User: The target is a bacterial HMA domain-containing protein.

Target sequence: MNEITLPVTGMTCGGCVNSVHKVLTALPGVQSAEVTLTPGQARVVYDAARVDRPAMVQAVVDAGFGVSD

Starting antibody Fv, numbered sequentially along each chain: VH: EVQLVESGGGLVQPGGSLRLSCAASGFTSSSLNIHWVRQAPGKGLEWVAAIHTAIDETYYADSVKGRFTISADTSKNTAYLQMNSLRAEDTAVYYCSRHNGGSVEEVWGQGTLVTVSS VL: DIQMTQSPSSLSASVGDRVTITCRASQDIDEYLAWYQQKPGKAPKLLIYSTDNLESGVPSRFSGSRSGTDFTLTISSLQPEDFATYYCQQRYNDPRTFGQGTKVEIK

Here is the predicted structure of the unmutated complex.
Amino acid sequence: MNEITLPVTGMTCGGCVNSVHKVLTALPGVQSAEVTLTPGQARVVYDAARVDRPAMVQAVVDAGFGVSD
Amino acid sequence: EVQLVESGGGLVQPGGSLRLSCAASGFTSSSLNIHWVRQAPGKGLEWVAAIHTAIDETYYADSVKGRFTISADTSKNTAYLQMNSLRAEDTAVYYCSRHNGGSVEEVWGQGTLVTVSS
Amino acid sequence: DIQMTQSPSSLSASVGDRVTITCRASQDIDEYLAWYQQKPGKAPKLLIYSTDNLESGVPSRFSGSRSGTDFTLTISSLQPEDFATYYCQQRYNDPRTFGQGTKVEIK
């Protein structure tokens, strides 16, 4: 299992954390996601054979948030 | 340009039903994250309901729970508020708004008036 | 539900005055407090989110601050276009709740 930390932008409410967590954990190959507001980020444990960073970024963007570098 | 347009308001008798629409355009995300906020004449703002289609979740204020249902059709970029068992205190302008994670944090529609009167 | 107690309910001030509006939360809401401006017949306009972040296009004369559960909107030099009703809103949890509003009238 691999681990990545995605810097997430636009999480300005309590419900935003839940949304990011759900869209990430719904991806096949994601084992877990720890989403925080301070700092705004998601720490994701995943199977690199099944999911990659672009897919995780797209899921967050589709939910209406951003990912910075 | 991002835009939200409400429609479906009108005059309805107590106990009646009405369906509001919130049509979204110009957004880059395929999901809908829509909030309904209402304002009775001469009164303040009251949050009513929300839908987050990316996570398939809906939320309601206690004042409308069991009477109002929020839904969405993502293929039409439209959210709906089905209002049943309407009461005089539901009379208000109903706004929809969308949280946006980019440089503009929120977009609001123009509002649609619902009048509940016999 | 989290109650937001806003004060004053109304005020009158002259162009150029410094105006301060306060909002108290009934419990800790961290930084998740927004300020809105609303003019008659218009939708609310977001001014400030997360306590002190200005929305795009909002003049720098608007600012926000926090001390514990007490939040403040400040207009450093009131302009004629600033007459409106101002609302705070907590975004810590759902249901989101608004303060009752502050009407600002220009003399």

Advisor: Nothing here comes from an experiment; all structures and effects on binding are a model's predictions.

User: Following heavy S29L, in CDR-H1, how does the mutant compare with the starting design in binding?

Advisor: The starting design has no reliable pose on the target, so the contacts of heavy S29 are unknown. The mutant is predicted to bind worse. Leucine replaces a small polar side chain with a larger hydrophobic one, but the pose remains uncertain and offers no explanation.

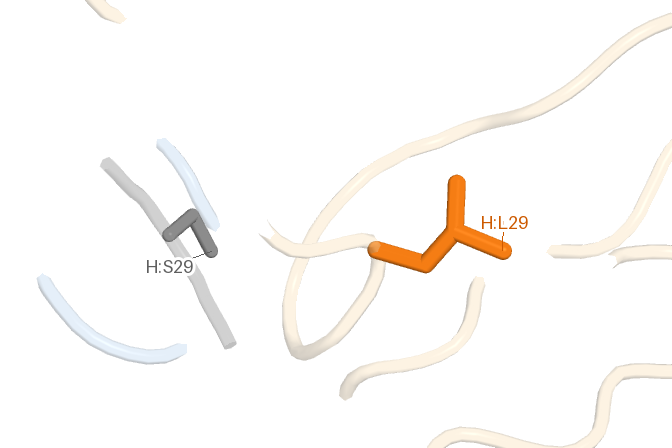
Heavy S29L, with the old binder overlaid on the new pose and no target residue in range; close-ups show old side chains in gray, new ones in orange and target residues in blue. These views use one predicted model apiece and draw its polar contacts as dashes; only those that persist from model to model count as bonds in the text.

User: Does light Y49R, in the framework, cost us any binding?

Advisor: What light Y49 touches is also unknown, but yes, the model predicts a loss. The mutant has no dependable pose, so the missing aromatic ring and the added positive charge are both possible causes.

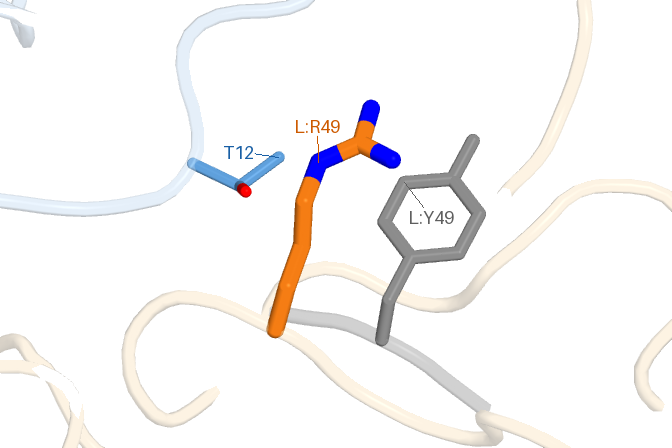
Light Y49R beside target T12.

User: What's the likely effect of heavy E57D, in CDR-H2?

Advisor: Heavy E57 has no identifiable partner, and there is likely no real change, so the starting design stays. The pose is still unresolved. Aspartate keeps the negative charge on a side chain one carbon shorter, which may be why it is tolerated.

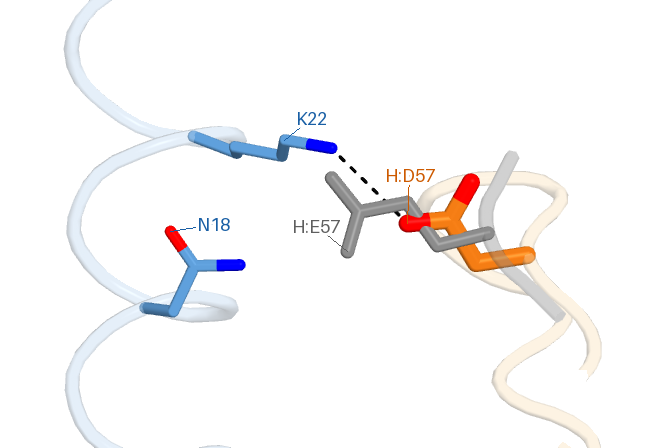
Heavy E57D with target N18 and K22.

User: How does heavy K57, from the substitution E57K, compare with that unplaced glutamate?

Advisor: The mutant is predicted to bind worse than the starting design. Lysine's contacts cannot be assigned either. Since aspartate is tolerated and lysine is not, charge may matter more here than exact length.

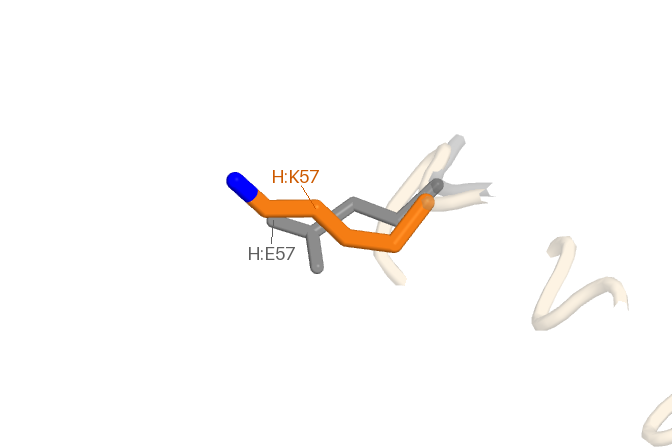
Heavy E57K, with the old binder overlaid on the new pose and no target residue near enough to draw.

User: Does heavy H99V, in CDR-H3, cost anything?

Advisor: The partners of heavy H99 are unclear in the starting design. Predicted binding holds without improving, so histidine stays. Valine gives up the ring and its hydrogen-bonding ability, but with neither pose settled, this says little about what the position needs.

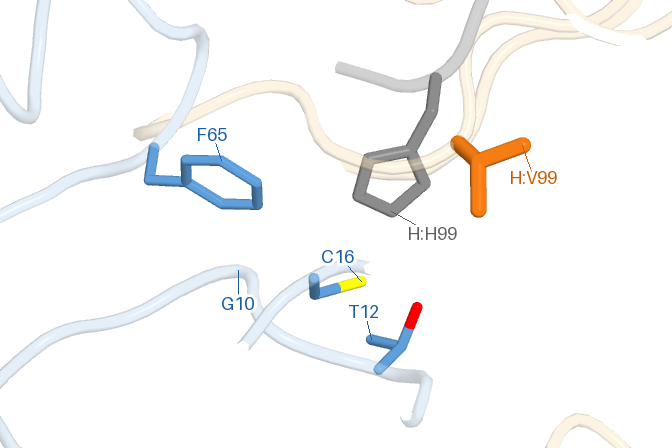
Heavy H99V with target G10, T12, C16 and F65.

User: What is light Y32W, in CDR-L1, likely to do?

Advisor: Light Y32 cannot be placed against the target, and the likely result is a loss in binding. Tryptophan is bulkier and lacks the hydroxyl, but without a trustworthy pose neither difference can be blamed.

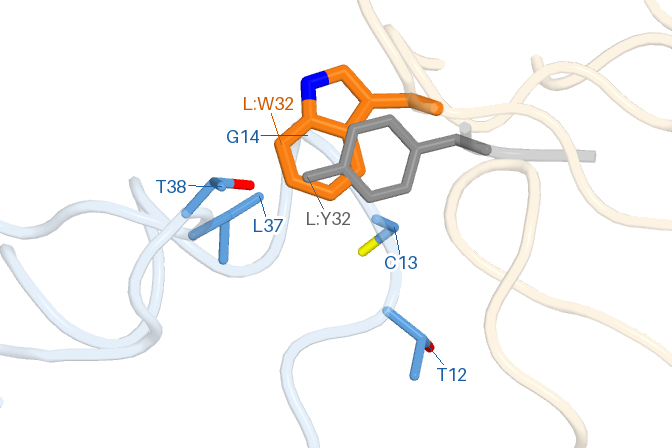
Light Y32W with target T12, C13, G14, L37 and T38.

User: With heavy H99F and, in CDR-L3, light R91P together, how does binding compare?

Advisor: Neither original residue has defined contacts. The double mutant is predicted to bind worse than the start, and its pose is uncertain too. Proline removes a charge and constrains the backbone, which could disturb the loop, but its effect cannot be separated from phenylalanine's.

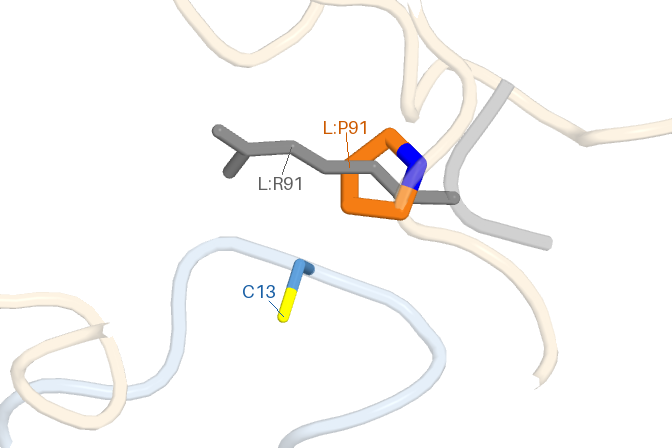
Light R91P near target C13, with the old binder overlaid on the new pose.

User: Do we lose binding with light N53T, in CDR-L2?

Advisor: Light N53 has no established contacts. No cost is predicted, nor any gain, so the starting design remains the best design so far. Threonine makes no consistent contact with the target, which may explain why this exchange of small polar residues matters little.

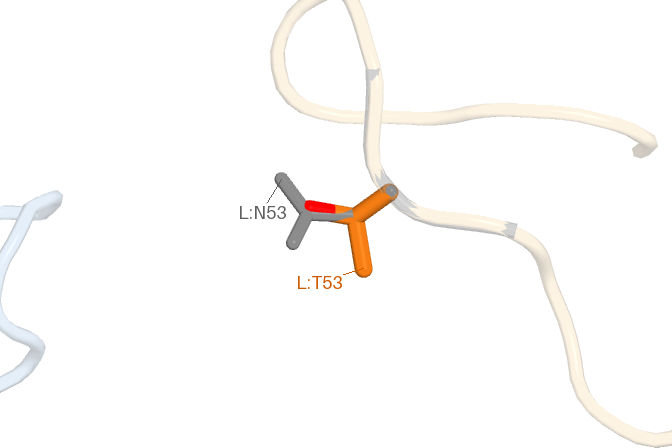
Light N53T, with the old binder overlaid on the new pose and no target residue in range.

User: What should we expect from heavy E57R combined with heavy E105I, in CDR-H3?

Advisor: Neither glutamate has a known partner. Expect a loss in binding, again without a settled pose. Arginine reverses the charge at heavy 57 as lysine does, which fits a preference for an acid there, though heavy E105I could also be responsible.

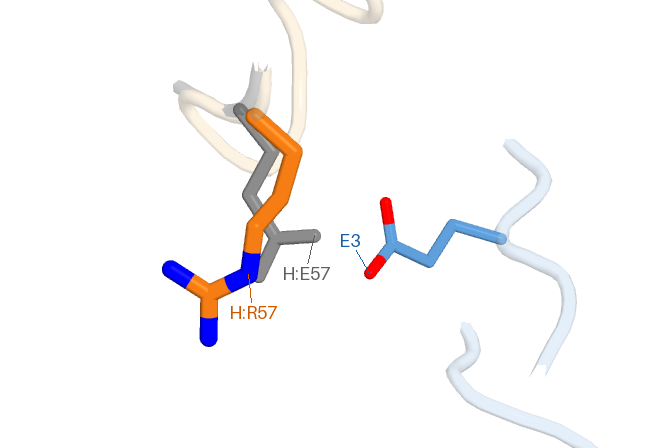
Heavy E57R near target E3, with the old binder overlaid on the new pose.

User: Following heavy H52Y, in CDR-H2, how does the mutant compare with the best design so far?

Advisor: The contacts of heavy H52 are undetermined. The mutant is predicted to bind far better and becomes the best design so far. It has a well-defined pose, with heavy Y52 resting against target G15 in a helix. Glycine has no side chain, so it leaves backbone exposed for a flat ring to cover, and tyrosine's larger ring plausibly does that better than histidine's.

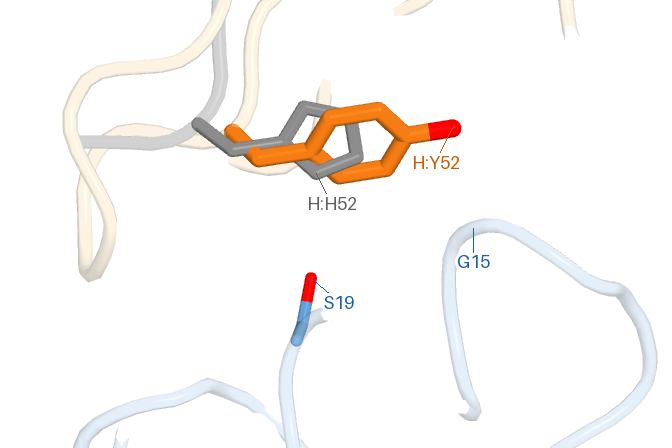
Heavy H52Y with target G15 and S19.

User: On that background, does heavy S31A, in CDR-H1, cost us anything?

Advisor: Heavy S31 hydrogen-bonds to the backbone of target D62, A63 and G64, and sits against A63. Replacing it gains predicted binding, and the substitution is carried forward. Alanine keeps only the packing against target A63. Perhaps the serine's bonds do not repay the cost of taking its hydroxyl out of water, and a methyl group suits this small nonpolar patch better.

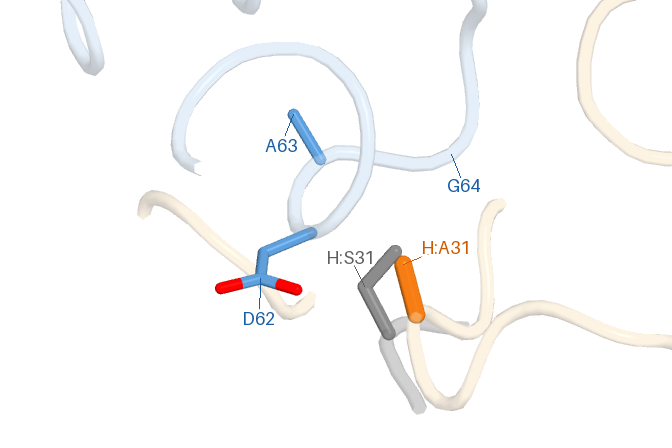
Heavy S31A with target D62, A63 and G64.

User: What's the likely effect of light E31A, in CDR-L1?

Advisor: Light E31 lies against target L37 and hydrogen-bonds to both the backbone and side chain of target T38. There is likely no real change, and glutamate stays. Alanine has no lasting contact with the target, suggesting that those interactions add little overall, perhaps because water can satisfy the same polar groups.

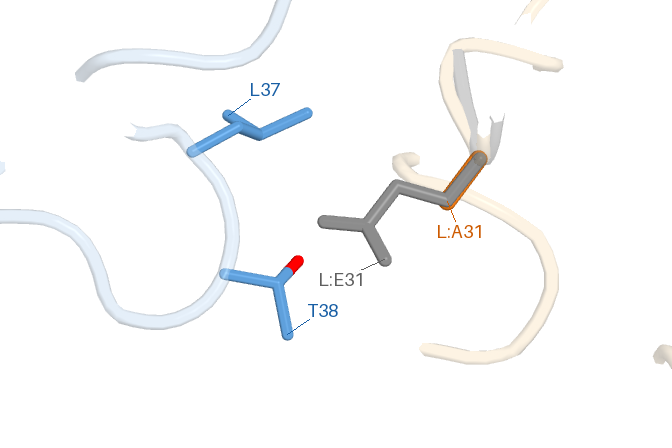
Light E31A with target L37 and T38.

User: After heavy V104S, in CDR-H3, how does binding compare?

Advisor: Heavy V104 nestles against target G10 and T12. The mutant is predicted to bind comparably and is not adopted. Serine only grazes those residues, while light R91 gains a hydrogen bond to the backbone of target T12. That bond may offset the reduced packing.

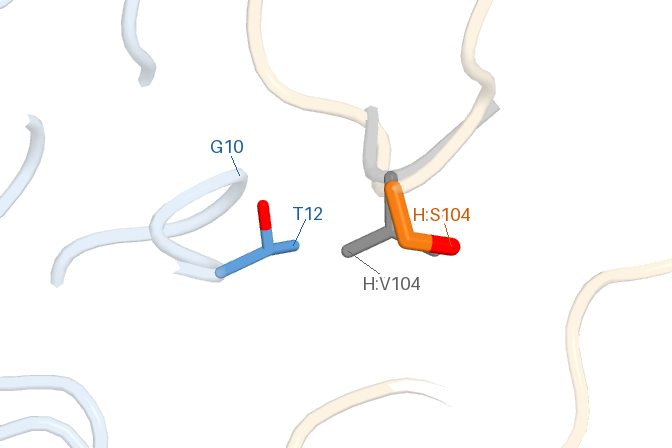
Heavy V104S with target G10 and T12.

User: Is there a cost to heavy H99Q together with light R91F?

Advisor: Heavy H99 now leans on target F65. Light R91 hydrogen-bonds to target T12, contacts C13 and shares a backbone-to-backbone hydrogen bond with G14. Yes, the predicted loss is large, and the mutant can no longer be placed reliably. Phenylalanine cannot make arginine's side-chain hydrogen bond, and glutamine offers no ring to target F65. Either change, or both, could undo the interface.

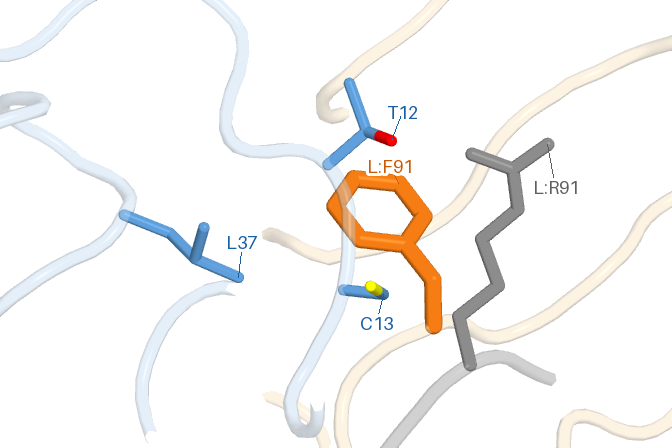
Light R91F with target T12, C13 and L37.

User: What is light E31D likely to do?

Advisor: Light E31 still touches target L37 and bonds to the backbone and side chain of target T38. Binding is likely about the same, so the design is unchanged. The shorter aspartate retains only the bond to the T38 side chain. As with alanine, the missing contacts appear dispensable.

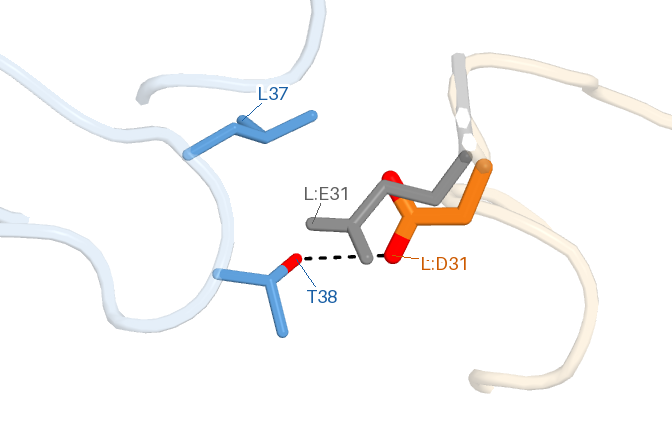
Light E31D with target L37 and T38.

User: Following heavy T53S in CDR-H2 and heavy N100E in CDR-H3, how does the mutant compare?

Advisor: Neither original residue touches the target consistently. The mutant is predicted to bind better, and both substitutions join the best design so far. Neither new residue makes a persistent contact either, but heavy H99 gains a hydrogen bond to the backbone of target G64. The benefit may therefore be indirect, through a shift in loop shape, and it cannot be credited to either substitution alone.

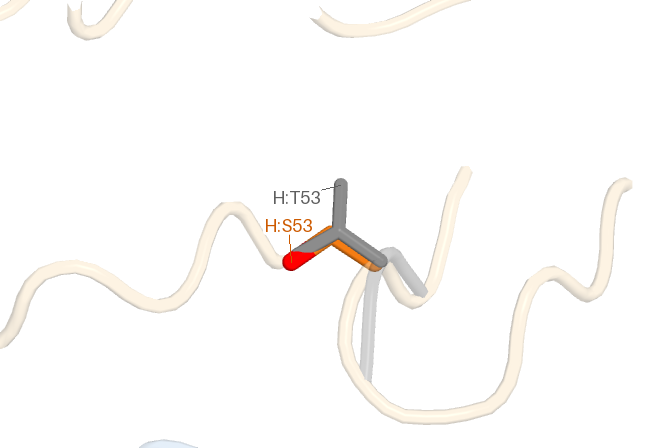
Heavy T53S, with no target residue close enough to draw.

User: Does heavy H99V cost anything in this design?

Advisor: Heavy H99 here has both the bond to target G64 and the packing against target F65. Yes, predicted binding falls, so histidine stays. Valine keeps neither contact, probably because it is shorter and its side chain cannot hydrogen-bond. The same substitution is neutral in the starting design, which suggests that histidine matters once the surrounding interface positions it.

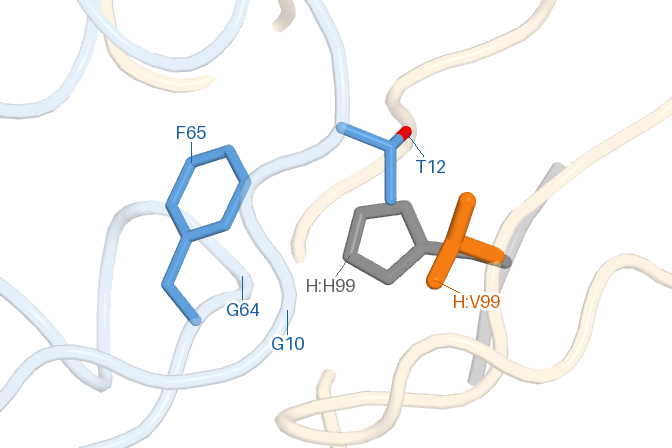
Heavy H99V with target G10, T12, G64 and F65.

User: What's the likely effect of light E31D on this background?

Advisor: Light E31 now makes just a hydrogen bond to target T38. There is likely no real change, and glutamate is retained. Aspartate makes the same bond, consistent with a tolerant position.

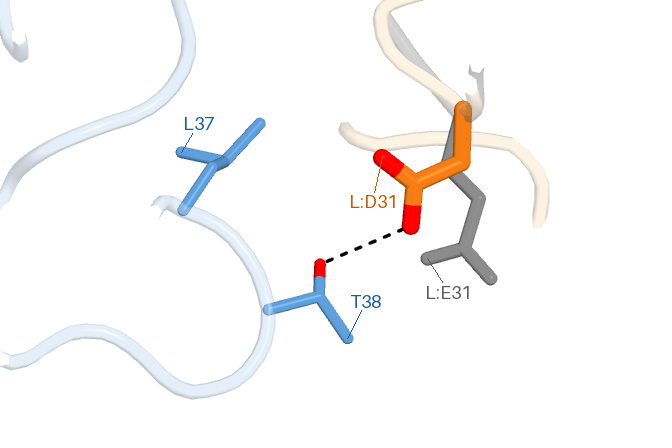
Light E31D beside target L37 and T38.

User: Which design is best overall, and what does this target want from a binder?

Advisor: The best carries heavy S31A, H52Y, T53S and N100E. It is predicted to bind far better than the start, with a confidently modelled interface.

Its sequence: VH: EVQLVESGGGLVQPGGSLRLSCAASGFTSSALNIHWVRQAPGKGLEWVAAIYSAIDETYYADSVKGRFTISADTSKNTAYLQMNSLRAEDTAVYYCSRHEGGSVEEVWGQGTLVTVSS VL: DIQMTQSPSSLSASVGDRVTITCRASQDIDEYLAWYQQKPGKAPKLLIYSTDNLESGVPSRFSGSRSGTDFTLTISSLQPEDFATYYCQQRYNDPRTFGQGTKVEIK

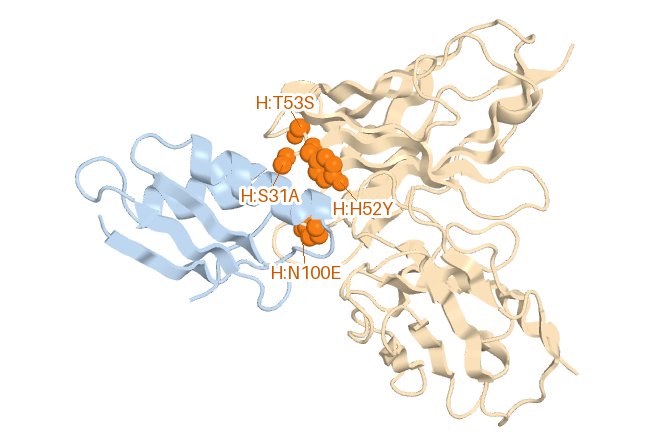
The whole final complex, with the target pale blue, the binder pale orange and side chains that differ from the start as orange spheres.

The predictions favor tyrosine at heavy 52 against target G15, the source of the largest gain, and a small nonpolar alanine at heavy 31 against target A63. They favor histidine at heavy 99, where it meets both target G64 and F65, and the heavy S53 and E100 pair away from direct contact. An acid suits heavy 57: in the final model, E57 hydrogen-bonds to target N18 and forms a salt bridge with target K22, which may explain why mutants with a positive charge there fare worse.

On the light chain, Y32, Y49 and R91 gather around target T12, with Y32 and R91 also reaching target C13, and the predictions favor keeping all three. Heavy N33 and A54 meet target A63, heavy I55 lies against target S19 and K22, and the backbone of heavy G102 bonds to target T9 and G10, though no mutant probes these four. Light 31, light 53 and heavy 104 tolerate the substitutions tried.

The predictions argue against a positive charge at heavy 57, leucine at heavy 29, arginine at light 49, tryptophan at light 32, valine at heavy 99 in the final interface, and replacing heavy H99 and light R91 together.